# Reshaping a minibinder against ribosomal RNA large subunit methyltransferase H

A phenylalanine near the start of a helix offers a broad aromatic face at one edge of this site on ribosomal RNA large subunit methyltransferase H from Desulfobulbaceae. Beyond it lie a tyrosine, a hydrophobic patch of methionine and isoleucine, and loops with backbone available for hydrogen bonding.

Target sequence: MKLLIPLLGKTKESFLDSAIREYTIRLNRFLTVELPVLREQRRRKTTDEAIRAAEAVQLLEQATTANFCIALDPKGISVTSEELAGMLNRWRHQGLGLICFFIGGYSGLHSSVLHRADQILSLSHLTFTHEMTRMILLEQLYRACTIIAGHNYHK

Starting minibinder, 68 residues: IDIGEALANTFGILDEKLPDEMVKSIIEMSAKGQLDLEAILATFQRRDPTDRNTKKLEEGLAAIRAAQ

Modelled complex:
Amino acid sequence: MKLLIPLLGKTKESFLDSAIREYTIRLNRFLTVELPVLREQRRRKTTDEAIRAAEAVQLLEQATTANFCIALDPKGISVTSEELAGMLNRWRHQGLGLICFFIGGYSGLHSSVLHRADQILSLSHLTFTHEMTRMILLEQLYRACTIIAGHNYHK
Amino acid sequence: IDIGEALANTFGILDEKLPDEMVKSIIEMSAKGQLDLEAILATFQRRDPTDRNTKKLEEGLAAIRAAQ
Repeated sequence: MKLLIPLLGKTKESFLDSAIREYTIRLNRFLTVELPVLREQRRRKTTDEAIRAAEAVQLLEQATTANFCIALDPKGISVTSEELAGMLNRWRHQGLGLICFFIGGYSGLHSSVLHRADQILSLSHLTFTHEMTRMILLEQLYRACTIIAGHNYHK
Repeated sequence: IDIGEALANTFGILDEKLPDEMVKSIIEMSAKGQLDLEAILATFQRRDPTDRNTKKLEEGLAAIRAAQ
């Protein structure tokens, strides 16, 4: 099973970039994780809606062969870490090959991405920056893998 | 999900201080009711009360309370 998590632009905050790299290494012990960095859209000469639409084209191209797509949105379904582990375990048992996670840019996800998603999840009711969302998602996916494997992650 | 646990584990794994700008963001979000700094700090204190990041969050919370 492979997880595809396209990033809209580089992670600019250095500690977040370090955390993302570390969790990606740890996750790759359990399953294949890929984080392609997509070209960032310029914000100064266009509307937020136009930016979201351009970002949607990029994200949807990445998901062309995905078996299951998840969008992260504050209005999505909230899950516990155990429930996320249950979801991941079910995808593995179903034999799904490619699972794509959509993380929005600065302005959030265009409605076309939300419509494409098979499920919309909320990691928190709180509004995080998109770079924080990247780190939190990877930490929670790693935590889910340790729950499935029966590892004691919180020592 | 428990945001405090995610942050504590991340900085434990990386063995890094919380950046000043991130502490400021946590404080600002908490002041707006968007994040629960007291809950986050409680998690850090429970895991390791002597950790440098626990102390940095304590200083941040004290600064908020002094300004009110």

At the outset, the binder's first helix lay across target Y23, M135 and E139, while its second helix met the phenylalanine, target F15. Every structure and binding outcome described here was predicted by computation, and none was measured.

## Mutant 1

The swaps G4→A, N9→S, M29→Q and Q68→S gave a better predicted binder, which became the working design. In the first helix, S9 kept the asparagine's contact with target Y153 and added a hydrogen bond to target R143. Q29, in the second helix, only grazed the target, and positions 4 and 68 stayed clear. Binder I1 also gained a backbone hydrogen bond with target V79. The new bonds may have helped, as may alanine's preference for helices.

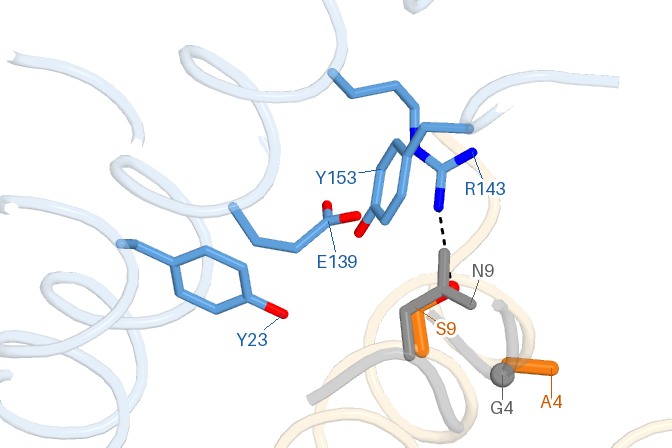
N9→S and G4→A near target Y23, E139, R143 and Y153, with old side chains gray, new ones orange and target residues blue. Throughout, dashed lines are the polar contacts of just the one model drawn; a bond that most other predictions lack is treated as absent in the text.

## Mutant 2

With G12→P and E28→G, the design was a far better predicted binder, and both swaps were carried forward. Neither helical position touched the target before or after. Elsewhere, binder I13 traded target R26 for A19, binder L18 reached target S14, and binder S25 met target F15 as binder T10 left it. Proline and glycine alter backbone preferences, so they may have reseated the helices.

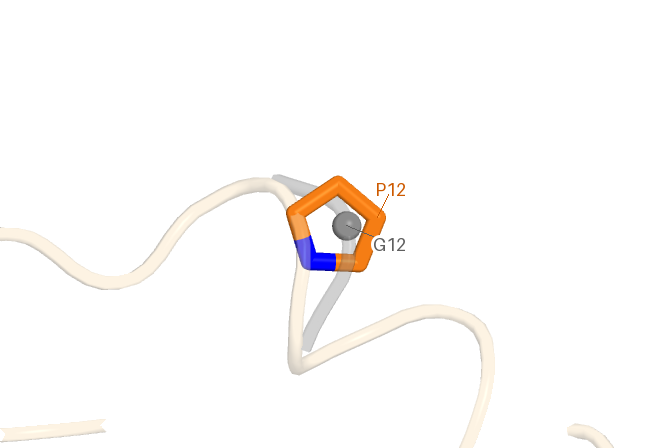
G12→P, with no target residue close enough to draw.

## Mutant 3

K24→S, D48→F and T54→I produced a far poorer predicted binder. The original residues, in the second helix, a loop and the fourth helix, had no lasting target contact, yet the mutant could not be placed reliably. The contacts did not explain this.

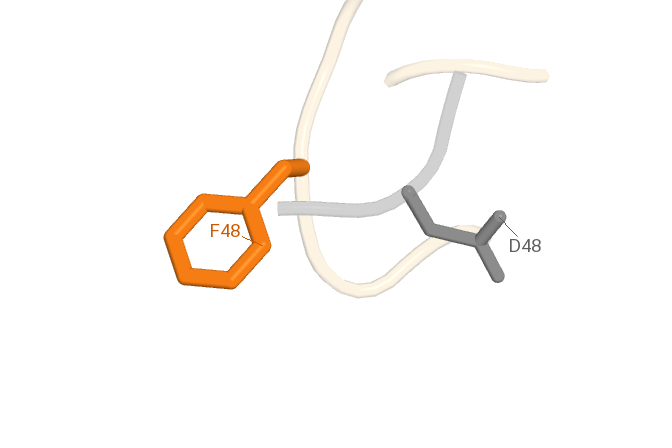
D48→F, laid onto the working design's pose, with no target residue nearby.

## Mutant 4

Combining P12→G, Q29→M, D48→Y and S68→Q made a much poorer predicted binder. In the working design, Q29 had come to hydrogen-bond with the backbone of target T129. Methionine lacks the amide for that bond and lay against target F15 and M132 instead. The other swaps sat off the interface, although several contact shifts from mutant 2 were reversed. Either effect could have contributed.

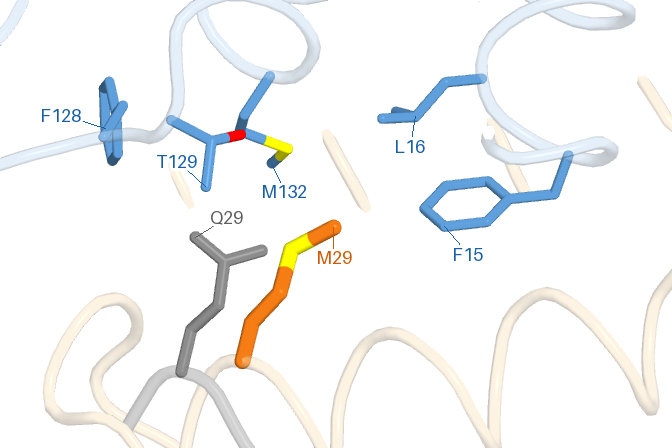
Q29→M among target F15, F128, T129 and M132.

## Mutant 5

The mutant carrying I1→M, A6→L, L18→R and M22→G was a far poorer predicted binder. At the N-terminus, M1 kept target Q140 but lost isoleucine's hold on target V79 and L123. L6 reached beyond target E139 to M135 and I136, while R18 and G22 largely gave up the second helix's packing around target F15. The pose shifted, perhaps because both ends of the interface had loosened.

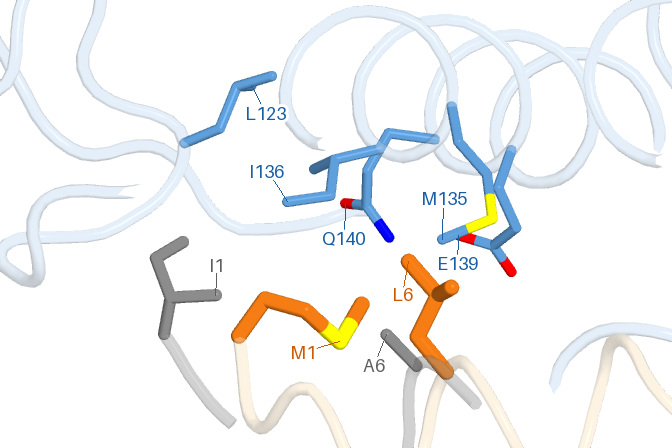
I1→M and A6→L near target L123, M135, I136, E139 and Q140, with the old binder laid onto the new pose.

## Mutant 6

D2→L, L14→F, L18→G and G33→Y left a far poorer predicted binder, with no dependable pose. Loop residues D2 and G33 had only brushed the target, but L14 and L18 had both rested against target F15. Enlarging one leucine and removing the other side chain plausibly spoiled that fit.

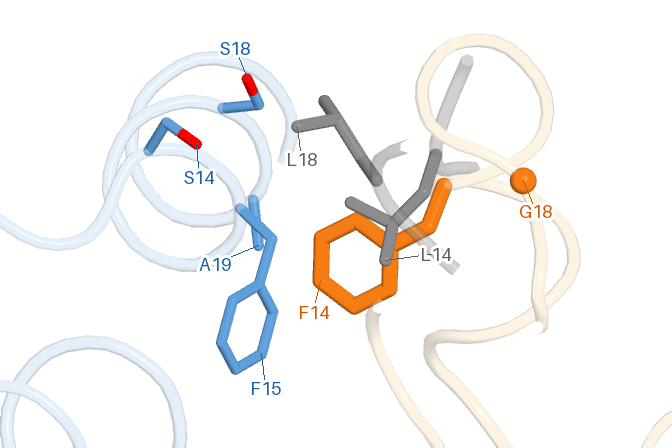
L14→F and L18→G beside target S14, F15, S18 and A19.

## Mutant 7

Together, D2→H, A6→K, L14→D and Q29→R yielded a much poorer predicted binder whose position was uncertain. L14 had covered target F15 and A19, a nonpolar surface ill suited to aspartate. Long, charged side chains may also have fitted badly where A6 had met target E139 and Q29 had bonded to target T129.

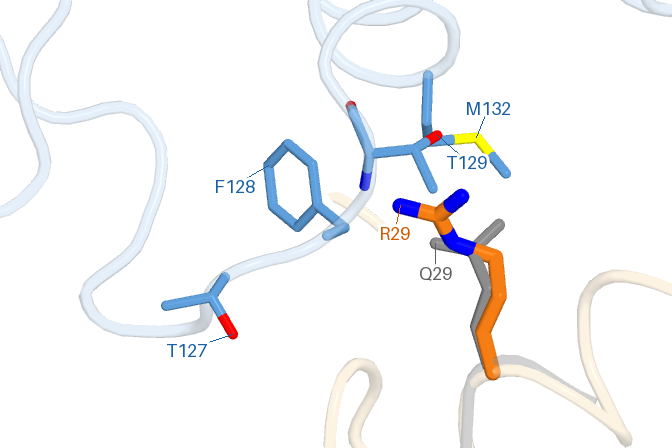
Q29→R, laid onto the working design's pose, near target T127, F128, T129 and M132.

## Mutant 8

After A6→T, P12→E, L18→K and A39→E, the mutant was about as good a predicted binder as the working design, and the swaps were not kept. T6 added hydrogen bonds to target E139 and Q140 and contact with target M135 and I136. K18 still lay against target F15, probably through its hydrocarbon stem. Positions 12 and 39 remained off the interface, and binder S9 lost target Y153. Gains and losses may have cancelled, and proline at position 12 was evidently dispensable in this combination.

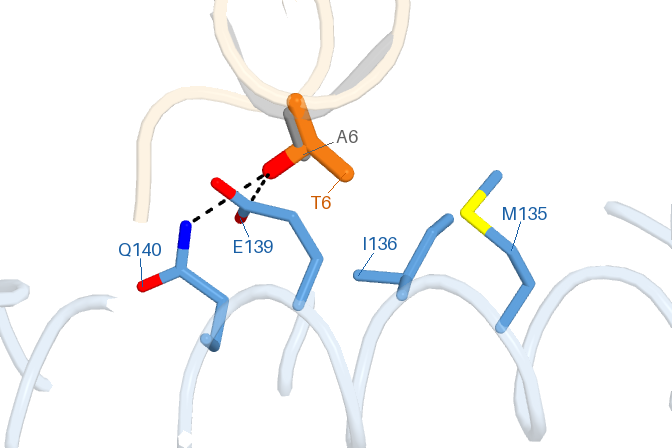
A6→T beside target M135, I136, E139 and Q140.

## Mutant 9

N53→H and T54→I, both in the fourth helix, made a far poorer predicted binder. No convincing complex emerged, although neither original residue had engaged the target. The contacts offered no reason.

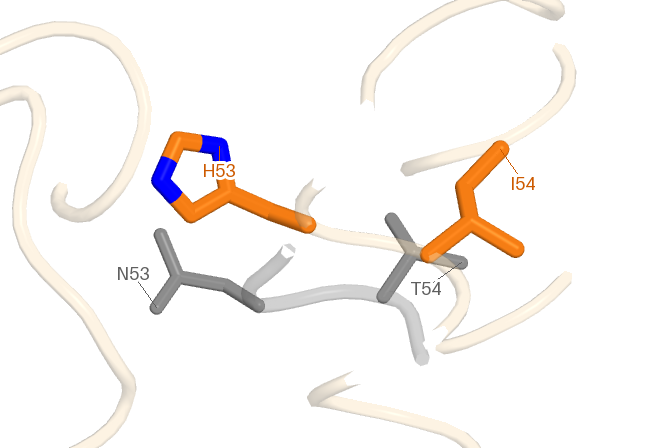
N53→H and T54→I, laid onto the working design's pose, with no target residue nearby.

## Mutant 10

Pairing P19→K with T54→I resulted in a much poorer predicted binder that lacked a settled pose. In the working design, neither P19, early in the second helix, nor T54 held a target contact, so any effect was presumably indirect.

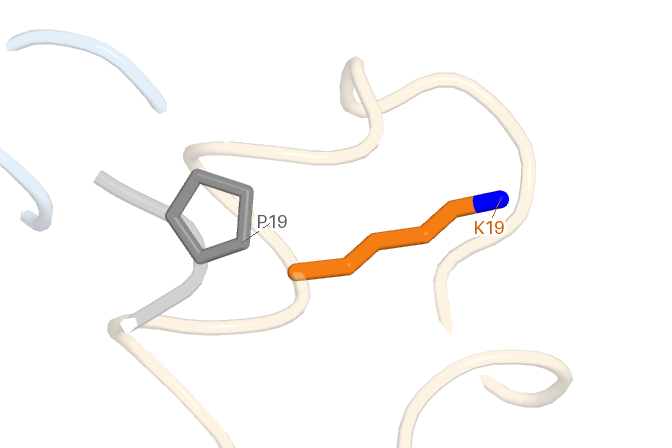
P19→K, with no target residue within drawing range.

## Mutant 11

With K24→S and N53→H, the design became a far poorer predicted binder and could not be positioned with confidence. Both helical residues had been free of steady target contact, leaving the cause unclear.

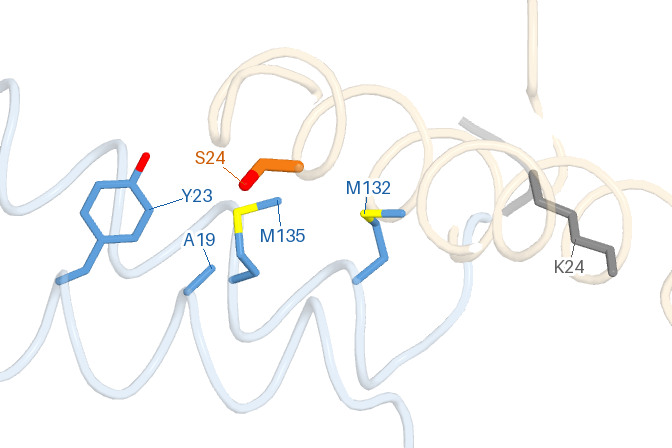
K24→S, laid onto the working design's pose, with target A19, Y23, M132 and M135.

## Mutant 12

The second-helix swaps E21→D and Q29→R gave a far poorer predicted binder, without a reliable placement. E21 had leaned on target F15, and Q29 had bonded to the backbone of target T129. Aspartate may have been too short for the first role, or arginine too long for the second.

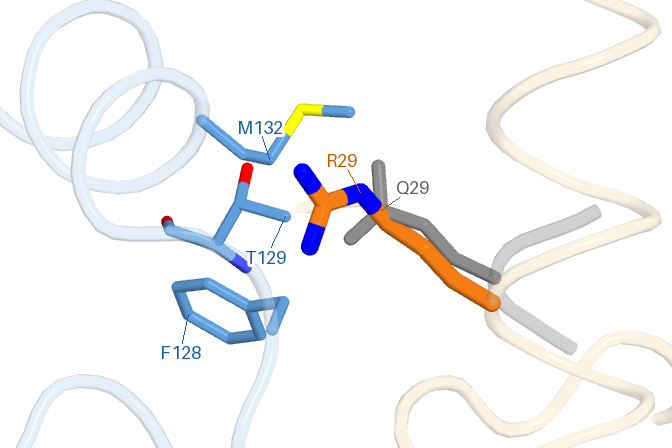
Q29→R, laid onto the working design's pose, beside target F128, T129 and M132.

## Mutant 13

L18→I and Q34→M led to a much poorer predicted binder. Isoleucine, which branches closer to the backbone, lost leucine's contact with target S14 and F15. In the loop after the second helix, Q34 had rested on target T127 and paired its backbone with target F128, whereas M34 only skimmed that loop. Binder Q29 also lost its bond to target T129. Even a backbone pairing can apparently depend on the side chains around it.

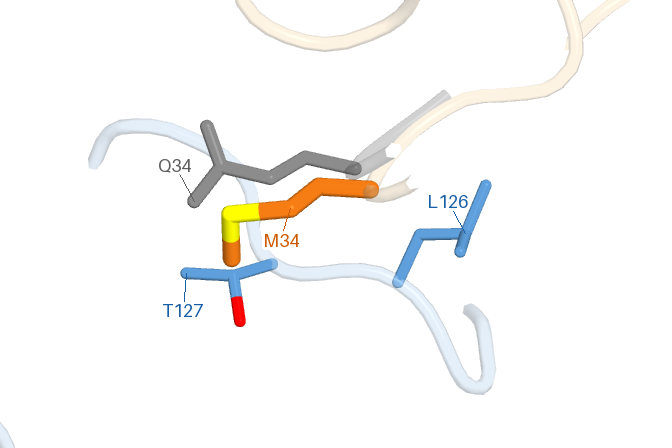
Q34→M near target L126 and T127, with the old binder laid onto the new pose.

## Mutant 14

D48→F, N53→H and T54→I produced a better predicted binder, which became the working design. None of these positions touched the target before or after, though binder L7 gained hydrophobic contact with target I136. This mutant differed from mutant 9 only by D48→F, so that swap mattered in this setting, yet it had also been present in the far poorer mutant 3. The contacts did not account for this dependence on context.

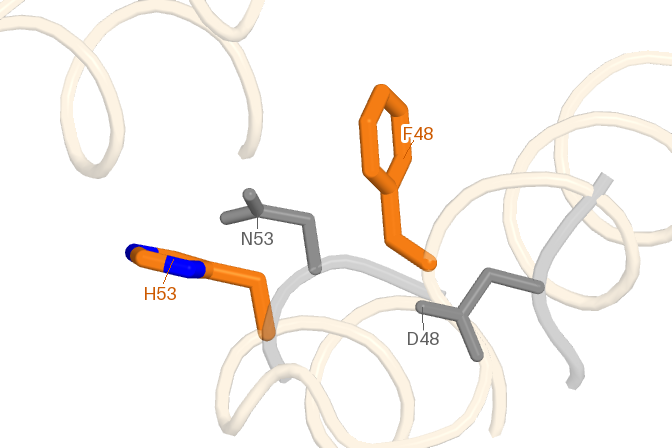
D48→F and N53→H, with no target residue close enough to show.

## Mutant 15

Introducing L7→F, T10→F, Q29→T and G33→M made a far poorer predicted binder, with no trustworthy pose. L7 had nestled against target M132 and I136, and T10 had hydrogen-bonded to target Y23. Phenylalanines could have crowded this face of the first helix, and F10 had no hydroxyl to offer. T29 may also have fallen short of target T129, while G33 had been only marginally involved.

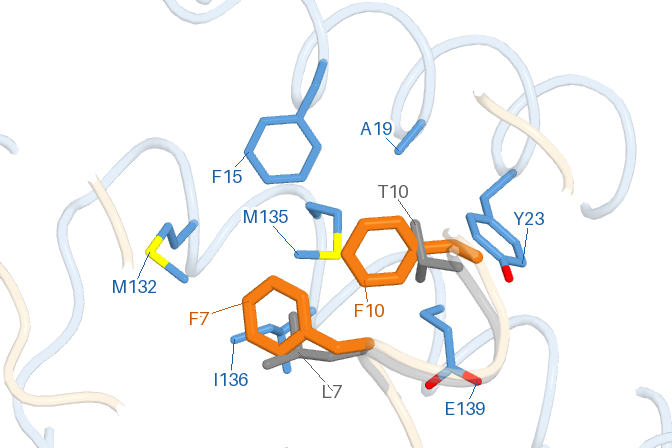
T10→F and L7→F among target F15, Y23, M132, M135 and I136.

## Mutant 16

The mutant with I1→V, E5→Q, Q29→L and R47→E was a poorer predicted binder. V1 preserved isoleucine's contacts and added a backbone bond with target L123. Q5 settled against target R143, and E47 grazed target K155. However, L29 could not hydrogen-bond to target T129, and binder Q34 lost its backbone pairing with target F128. A looser hold on that loop may have outweighed the gains.

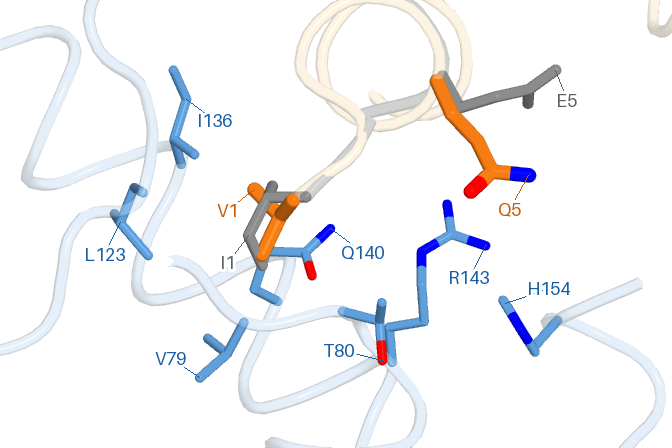
I1→V and E5→Q near target V79, L123, Q140 and R143.

## Mutant 17

I1→L, E21→T, Q34→R and R47→Y yielded a far poorer predicted binder that found no clear pose. R47 had been clear of the target, but I1 had held target V79, E21 had touched target F15, and Q34 had bonded with target T127 and F128. Disturbing these separate footholds at once may have been too much.

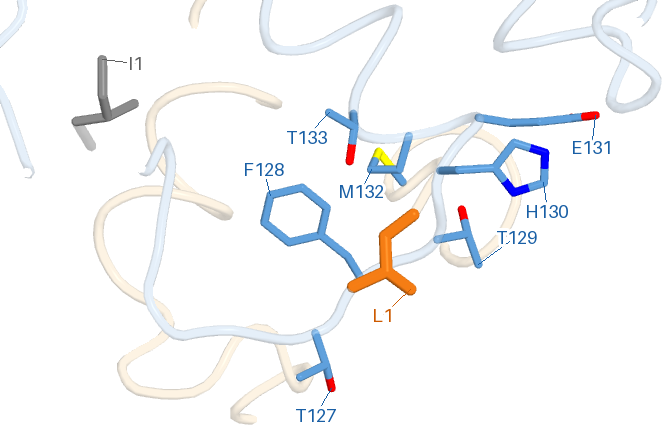
I1→L, laid onto the working design's pose, with target residues T127 through T133.

## Mutant 18

In the first helix, A6→Y and T10→L gave a much poorer predicted binder, its placement unresolved. A6 had sat against target E139, and T10 against target Y23 and M135. Leucine could not reproduce threonine's hydrogen bond to target Y23, and tyrosine was possibly too bulky for position 6.

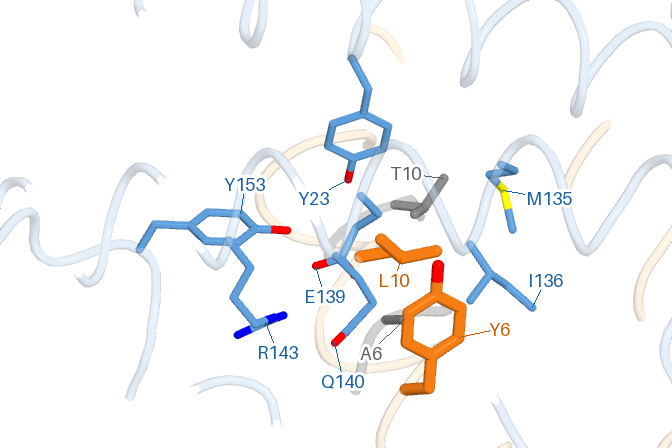
T10→L and A6→Y among target Y23, M135, E139 and R143.

## Mutant 19

Q29→D, D36→N and R46→M left a far poorer predicted binder, with no well-defined complex. Loop residue D36 had only brushed target L126, and R46, in the third helix, had no steady contact. That made the loss of Q29's bond to target T129 the likeliest explanation, since aspartate is shorter and lacks an amide donor, although the swap was not tested alone.

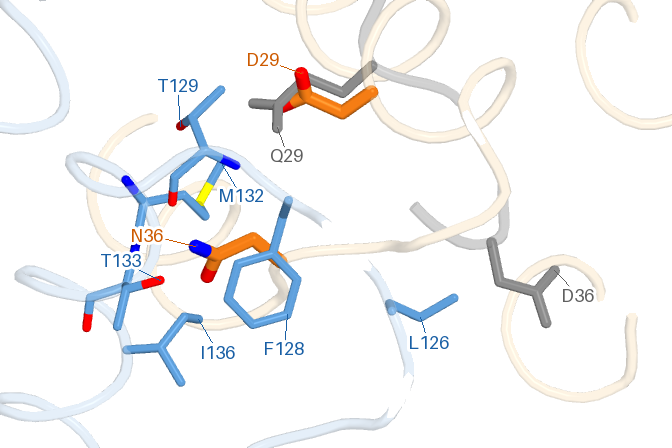
Q29→D and D36→N, laid onto the working design's pose, near target L126, F128, T129 and M132.

## The resulting design

Mutant 14 was the best overall and a far better predicted binder than the start, with a confidently modelled interface. It carried G4→A, N9→S, G12→P, E28→G, M29→Q, D48→F, N53→H, T54→I and Q68→S.

Final sequence: IDIAEALASTFPILDEKLPDEMVKSIIGQSAKGQLDLEAILATFQRRFPTDRHIKKLEEGLAAIRAAS

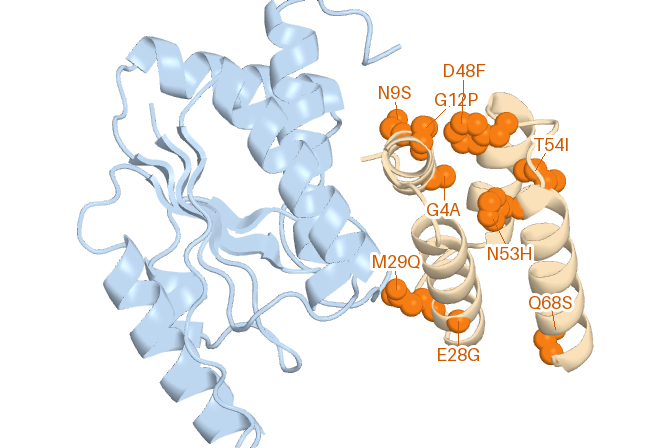
The whole final complex, with the target pale blue, the binder pale orange and side chains that differ from the start as orange spheres.

## What this target wants

Because swaps always came in groups, preferences at single positions remained inferences. The predictions favored a branched hydrophobic residue at binder position 1, with its backbone paired to target V79. Along the first helix, they favored aliphatic I3 and L7 against target F128, M132 and I136, a small residue at position 6, and I13 against target Y23. Short hydroxyl side chains at positions 9 and 10 supplied hydrogen bonds to target R143 and Y23.

Around target F15, the favored designs provided hydrocarbon surface from L14, L18 and M22, supported by E21 and S25. At the target loop from T127 to T129, they used glutamines at positions 29 and 34 to bond with the backbone.

The predictions disfavored combinations that put bulky residues at positions 6 or 10, stripped packing from target F15, or replaced either glutamine. Swaps away from the interface moved predicted binding in both directions, so they were best judged in the exact combination to be used.